# Designing a nanobody against a DUF4145 domain-containing protein

The target, a DUF4145 domain-containing protein from Pseudomonadota: MATIVAGCPRCSVERMTFDIAAFHLIFVEHRWQHHYEAYSICRKCNSGTIFAIKNKADRRTEDVNENISRISYDITELFDMKGYVSLKNVGCVKPPEFLPPPIRSAFDEGAKCISAGCWNAAATMFRMALDLATRPLLPPEGTTGINRRTRRDLGMRLPWLFDHGKLPEALRELSAAIHQDGNDGAHQGTLTKADALDLLDFTEALLTRLFTEPERLRLAAERRATRRAAE

The starting nanobody: QVQLQESGGGLVQPGGSLRLSCAASGRLYGFYVMSWFRQAPGKEREFVATAVSILGNTFYADSVQGRFTVSRDNAKNTVYLQMNSLKPEDTAVYYCAIRLLTDSFEWYDYWGQGTQVTVSS

The site is a largely nonpolar helical surface around target Ala133, Pro136, Leu137, Leu210 and Phe211, bordered by loops carrying target Pro100, Pro140 and Lys166. Numbering runs sequentially along each chain rather than following an antibody scheme, and residues belong to the nanobody unless marked as the target's. All structures and binding effects here are predicted by computation, not measured in a laboratory.

## Trial 1: R99E

Arg99 in CDR3 makes no stable contact with the target. Reversing its charge is predicted to weaken binding greatly, so the starting design remains the current lead. The variant has no reliable binding pose. Contacts do not explain this, though arginine may support the loop's shape.

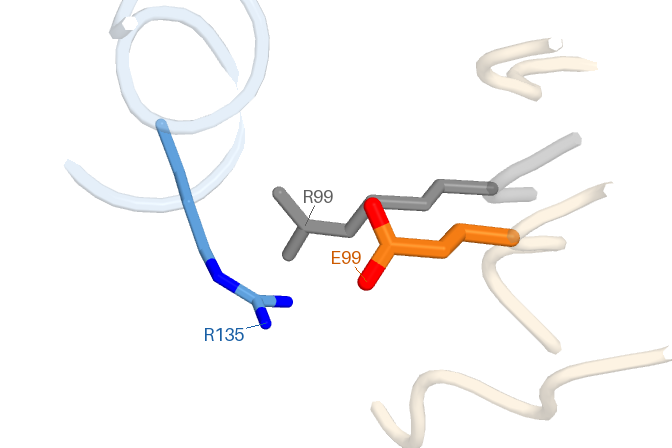
R99E near target Arg135, with the old side chain gray, the new one orange and the target blue. Throughout, dashed lines are the polar contacts of just the one model drawn; a bond that most other predictions lack is treated as absent in the text.

## Trial 2: G30S/F31Y

In CDR1, Gly30 has no lasting contact, while Phe31 rests against target Pro100, Ala133, Pro136 and Phe211. The pair is predicted to strengthen binding and becomes the current lead. Tyr31 keeps that packing and adds a hydrogen bond to the backbone of target Ala133. Its hydroxyl plausibly anchors the ring, although Ser30, still out of contact, may also contribute.

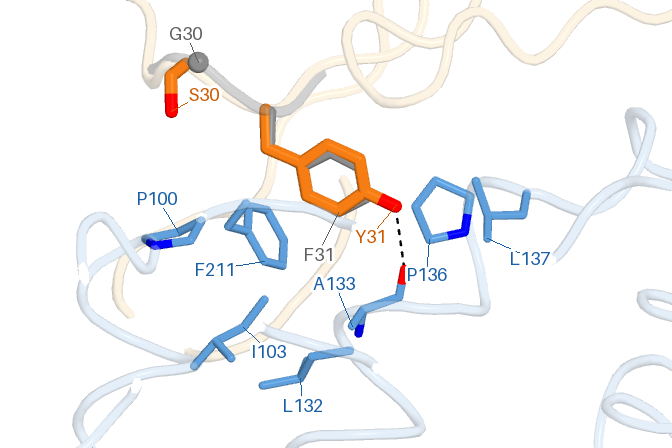
G30S/F31Y, with target Pro100, Ala133, Pro136 and Phe211.

## Trial 3: Y31F/V52L

Tyr31 supplies that hydrogen bond, and Val52 in CDR2 grazes target Pro136 and Leu137. These mutations are predicted to weaken binding and are dropped. Leu52 meets target Leu137, but Phe31 retains only target Pro136 and Phe211, and Phe105 leaves target Leu132. The missing hydroxyl, crowding by leucine, or both could be responsible.

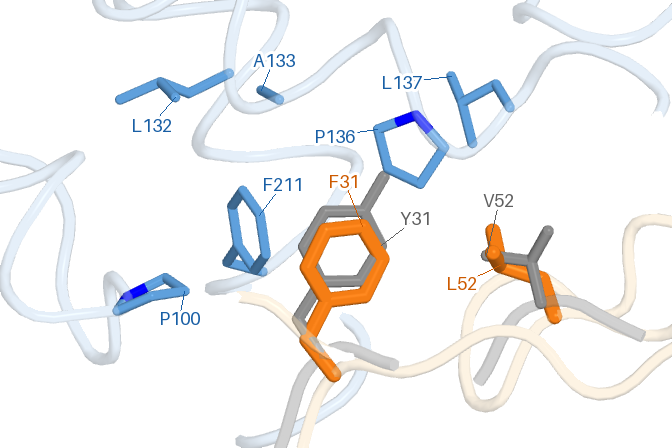
Y31F/V52L, with target Ala133, Pro136, Leu137 and Phe211.

## Trial 4: Y31F/T58A

Tyr31 bonds to target Ala133, while the backbone of Thr58 in CDR2 bonds to target Lys166. Replacing both is predicted to weaken binding sharply, and the current lead stands. No dependable complex emerges. Earlier designs held a pose with Phe31, which casts suspicion on Ala58 or the combination.

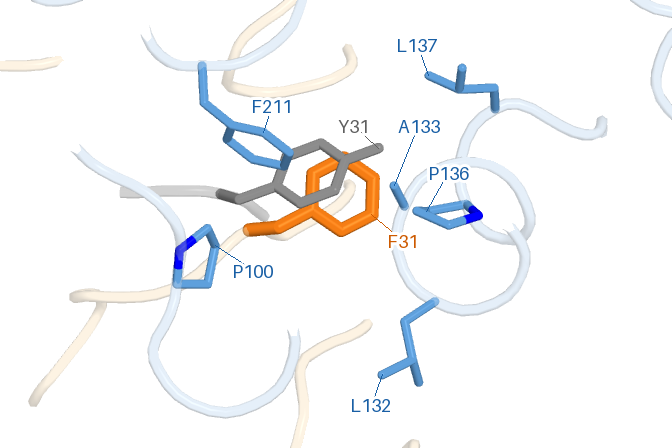
Y31F overlaid on the earlier pose, with target Pro100, Ala133, Pro136 and Phe211.

## Trial 5: T58I/L101F

Thr58 bonds to target Lys166, and Leu101 in CDR3 nestles against target Pro102, Ile103 and Leu132. The prediction is much weaker binding, so neither mutation is kept. The variant cannot be placed with confidence. A rigid ring may fit poorly where leucine sat, but its effect cannot be separated from that of Ile58.

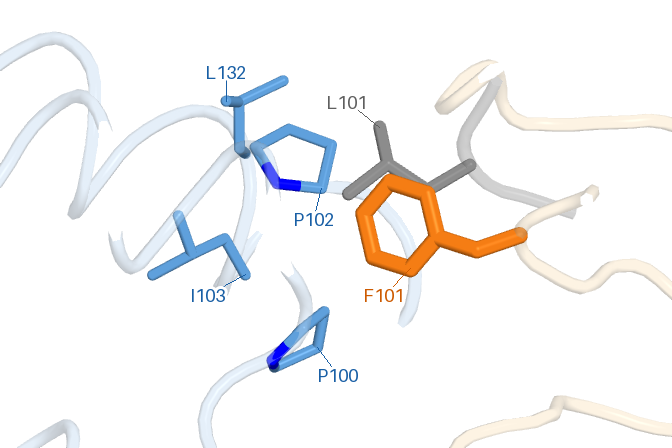
L101F, with target Pro100, Pro102, Ile103 and Leu132.

## Trial 6: Y32N

Tyr32 in CDR1 has no steady partner on the target. Asparagine here is predicted to strengthen binding and joins the current lead. Asn32 makes no stable contact either, but Ile54 now reaches target Leu137. The benefit is probably indirect, with a smaller side chain letting neighboring loops settle.

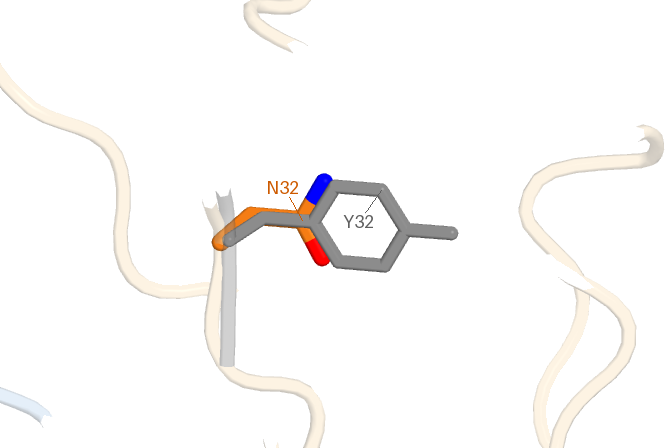
Y32N, with no target residue near enough to be drawn.

## Trial 7: Y29E/T58D

Tyr29 in CDR1 lies against target Pro101 and Pro102, and Thr58 still bonds to target Lys166. Introducing both acids is predicted to weaken binding markedly, and they are discarded. Asp58 preserves the backbone bond, but Glu29 leaves the prolines, Tyr31 stops packing against target Ala133, and Ile54 loses target Leu137. Proline rings generally suit an aromatic face better than a carboxylate, which may explain part of the loss.

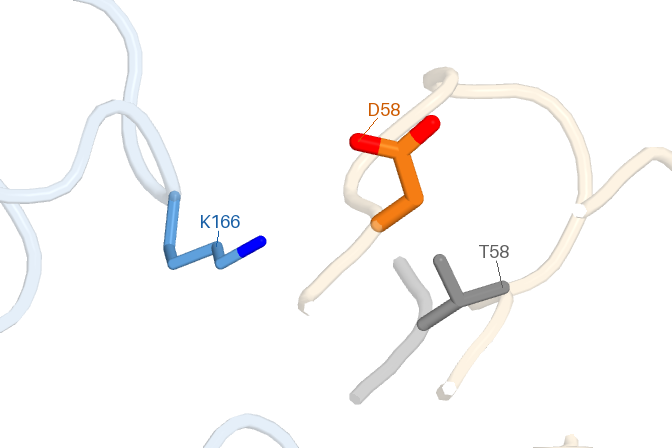
T58D beside target Lys166.

## Trial 8: Y31R/I54F

Tyr31 sits among target Pro100, Ala133, Pro136 and Phe211, while Ile54 in CDR2 touches target Leu137 and Leu210. Together the mutations are predicted to weaken binding severely, leaving the current lead in place. No reliable pose is found. A charge in this nonpolar patch and extra bulk at position 54 are both plausible causes.

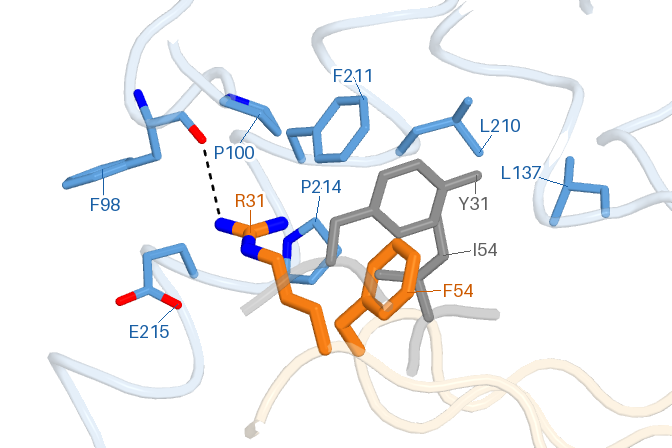
Y31R/I54F, with target Pro100, Leu137, Leu210 and Phe211.

## Trial 9: F59M/L101F

Phe59 in CDR2 spans target Leu137, Leu138, Pro139, Trp160 and Lys166, and Leu101 touches target Pro102 and Ile103. A large weakening of binding is predicted, and the pair is set aside. The bound arrangement is uncertain. Methionine lacks the broad face of a ring, and Phe101 again accompanies a loss, but neither is tested alone.

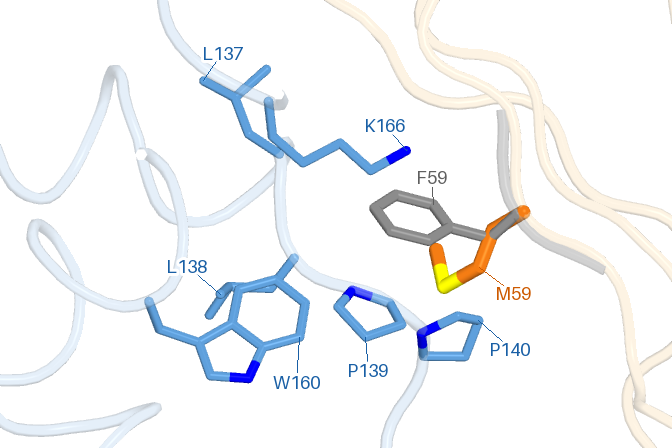
F59M overlaid on the earlier pose, with target Leu137, Leu138, Pro139, Trp160 and Lys166.

## Trial 10: I54Y

Ile54 contacts target Leu137 and Leu210. By itself, tyrosine is predicted to weaken binding greatly and is not adopted. Tyr54 lies against target Pro100 and Phe211 instead. Tyr31, Asn57 and Leu101 gain packing, but Trp107 in CDR3 loses its hydrogen bond to the backbone of target Leu132. The larger ring seems to shift the interface, so added contacts need not mean a better fit.

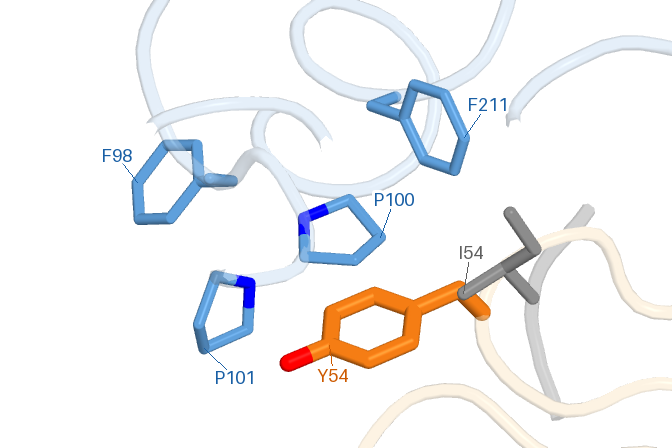
I54Y with the old binder overlaid on the new pose, beside target Phe98, Pro100, Pro101 and Phe211.

## Trial 11: T50D/L101N

Thr50 in CDR2 brushes target Pro140, while Leu101 rests on target Pro102 and Ile103. This combination is predicted to weaken binding substantially and is dropped. It yields no trustworthy pose. Both new side chains are strongly polar and would probably pay to shed water against these nonpolar partners.

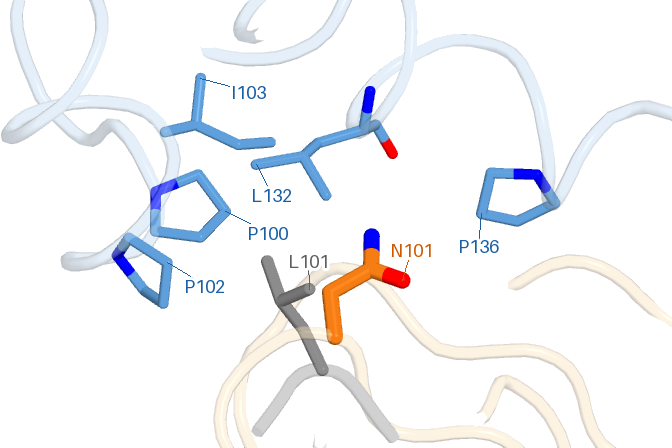
L101N overlaid on the earlier pose, with target Pro102, Ile103 and Leu132.

## Trial 12: N32Y/R99E

Neither Asn32 nor Arg99 holds a steady target contact. Binding is predicted to weaken greatly, so both residues stay. No convincing complex forms in the prediction. The outcome agrees with the single mutations, which favored asparagine at 32 and arginine at 99, though direct contacts explain neither preference.

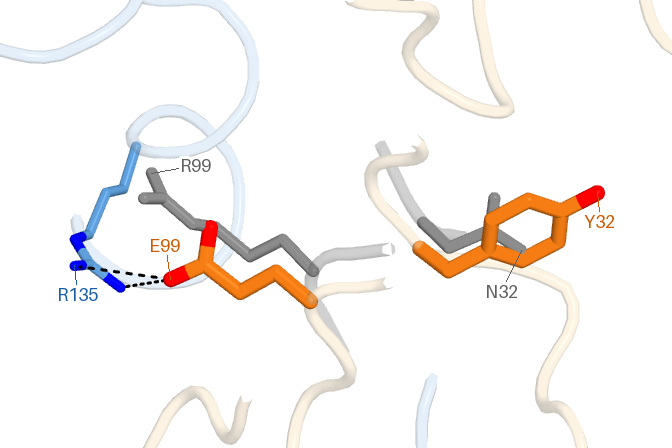
N32Y/R99E, with target Arg135.

## Trial 13: L28I/F105G

Leu28 in CDR1 has no stable contact, whereas Phe105 in CDR3 touches target Pro102, Ser105 and Leu132. The mutations are predicted to strengthen binding, and both enter the current lead. Ile28 remains out of contact, and Gly105 only skims the surface. Leu101 gains target Pro100, which Tyr31 loses, and Ile54 leaves target Leu137. These contacts do not account for the gain, though glycine might let CDR3 relax.

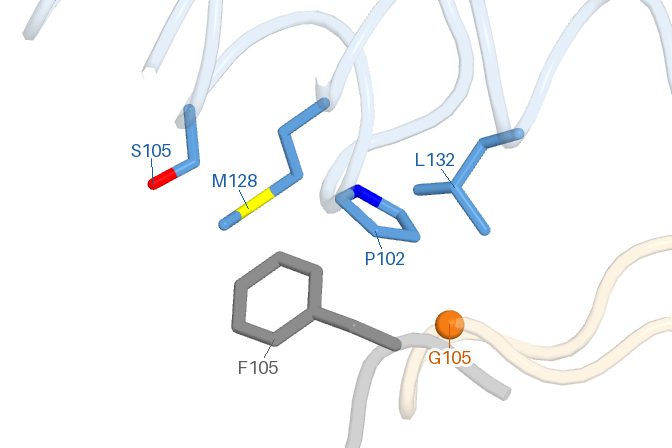
F105G, with target Pro102, Ser105, Met128 and Leu132.

## Trial 14: L55E/W107M

Leu55 in CDR2 contacts target Pro168 and Leu210, while Trp107 covers target Pro136 and bonds to the backbone of target Leu132. Changing both is predicted to weaken binding sharply, and the current lead is retained. Glu55 disengages, and Met107 touches target Arg135 and Pro136 without the hydrogen bond. Val52 gains target Leu137, but Asn57 loses its bond to target Lys166. Placing a charge by a nonpolar surface and removing a ring may each be costly.

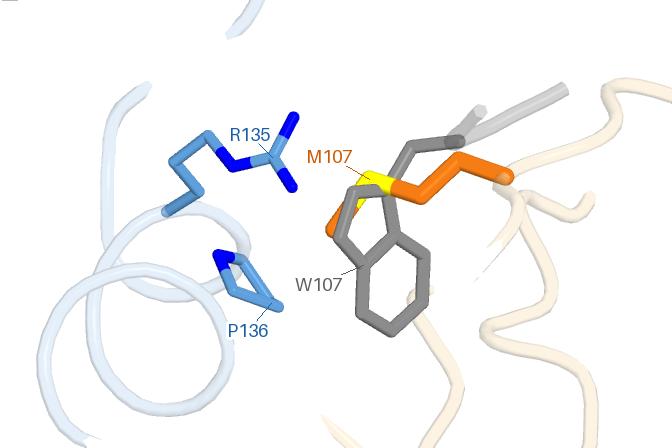
W107M with the old binder overlaid on the new pose, beside target Arg135 and Pro136.

## Trial 15: V33T/N57Y/L100Q/W107F

Val33 in CDR1 and Trp107 both touch target Pro136, with Trp107 also bonding to target Leu132. Asn57 in CDR2 contacts target Lys166 and bonds to its backbone, while Leu100 in CDR3 has no steady partner. The set is predicted to strengthen binding and is carried forward.

Tyr57 keeps the interactions with target Lys166 and adds target Leu137. Phe107 gives up the hydrogen bond but lies against target Leu132, Arg135 and Pro136. Thr33 stays on target Pro136, and Gln100 has no stable contact. Elsewhere, Tyr31 and Thr50 gain packing, Leu55 and Leu101 lose some, and Thr58 loses its backbone bond. Broader aromatic coverage may explain the gain, but no single mutation can be credited.

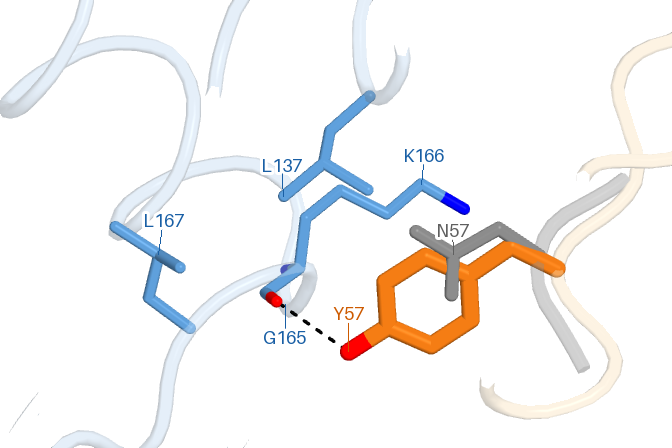
N57Y with the old binder overlaid on the new pose, beside target Leu137, Gly165, Lys166 and Leu167.

## The final design and what the target wants

The best design carries L28I/G30S/F31Y/Y32N/V33T/N57Y/L100Q/F105G/W107F and is predicted to bind far more strongly than the start.

Its sequence: QVQLQESGGGLVQPGGSLRLSCAASGRIYSYNTMSWFRQAPGKEREFVATAVSILGYTFYADSVQGRFTVSRDNAKNTVYLQMNSLKPEDTAVYYCAIRQLTDSGEFYDYWGQGTQVTVSS

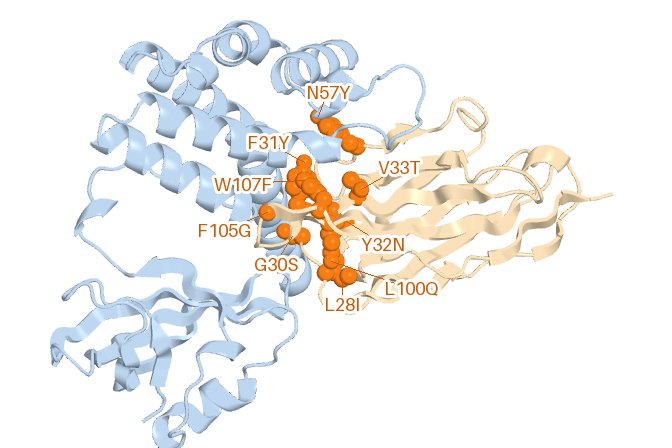
The final complex, with the target pale blue, the binder pale orange and side chains that differ from the start as orange spheres.

The predictions favor nonpolar packing secured by hydrogen bonds to the target's backbone. Tyrosine offers both at position 31, bonding to target Ala133, and at 57, bonding to target Lys166. Phe59 and Phe107 cover the stretch around target Pro136 and Leu137, while framework Phe37 and Phe47 join Thr50 against target Pro140. Aliphatic side chains are favored at 54 and 55, by target Leu210, and at 101, by target Pro102 and Ile103. Away from direct contact, Asn32 and Arg99 are preferred, and position 105 needs no ring.

The clearest things to avoid are tyrosine at 54 and glutamate at 99, each unfavorable alone. The predictions also disfavor charges at 29, 31, 50 and 55, and the replacements tried for Thr58, Phe59 and Leu101, although that evidence comes only from combined mutations.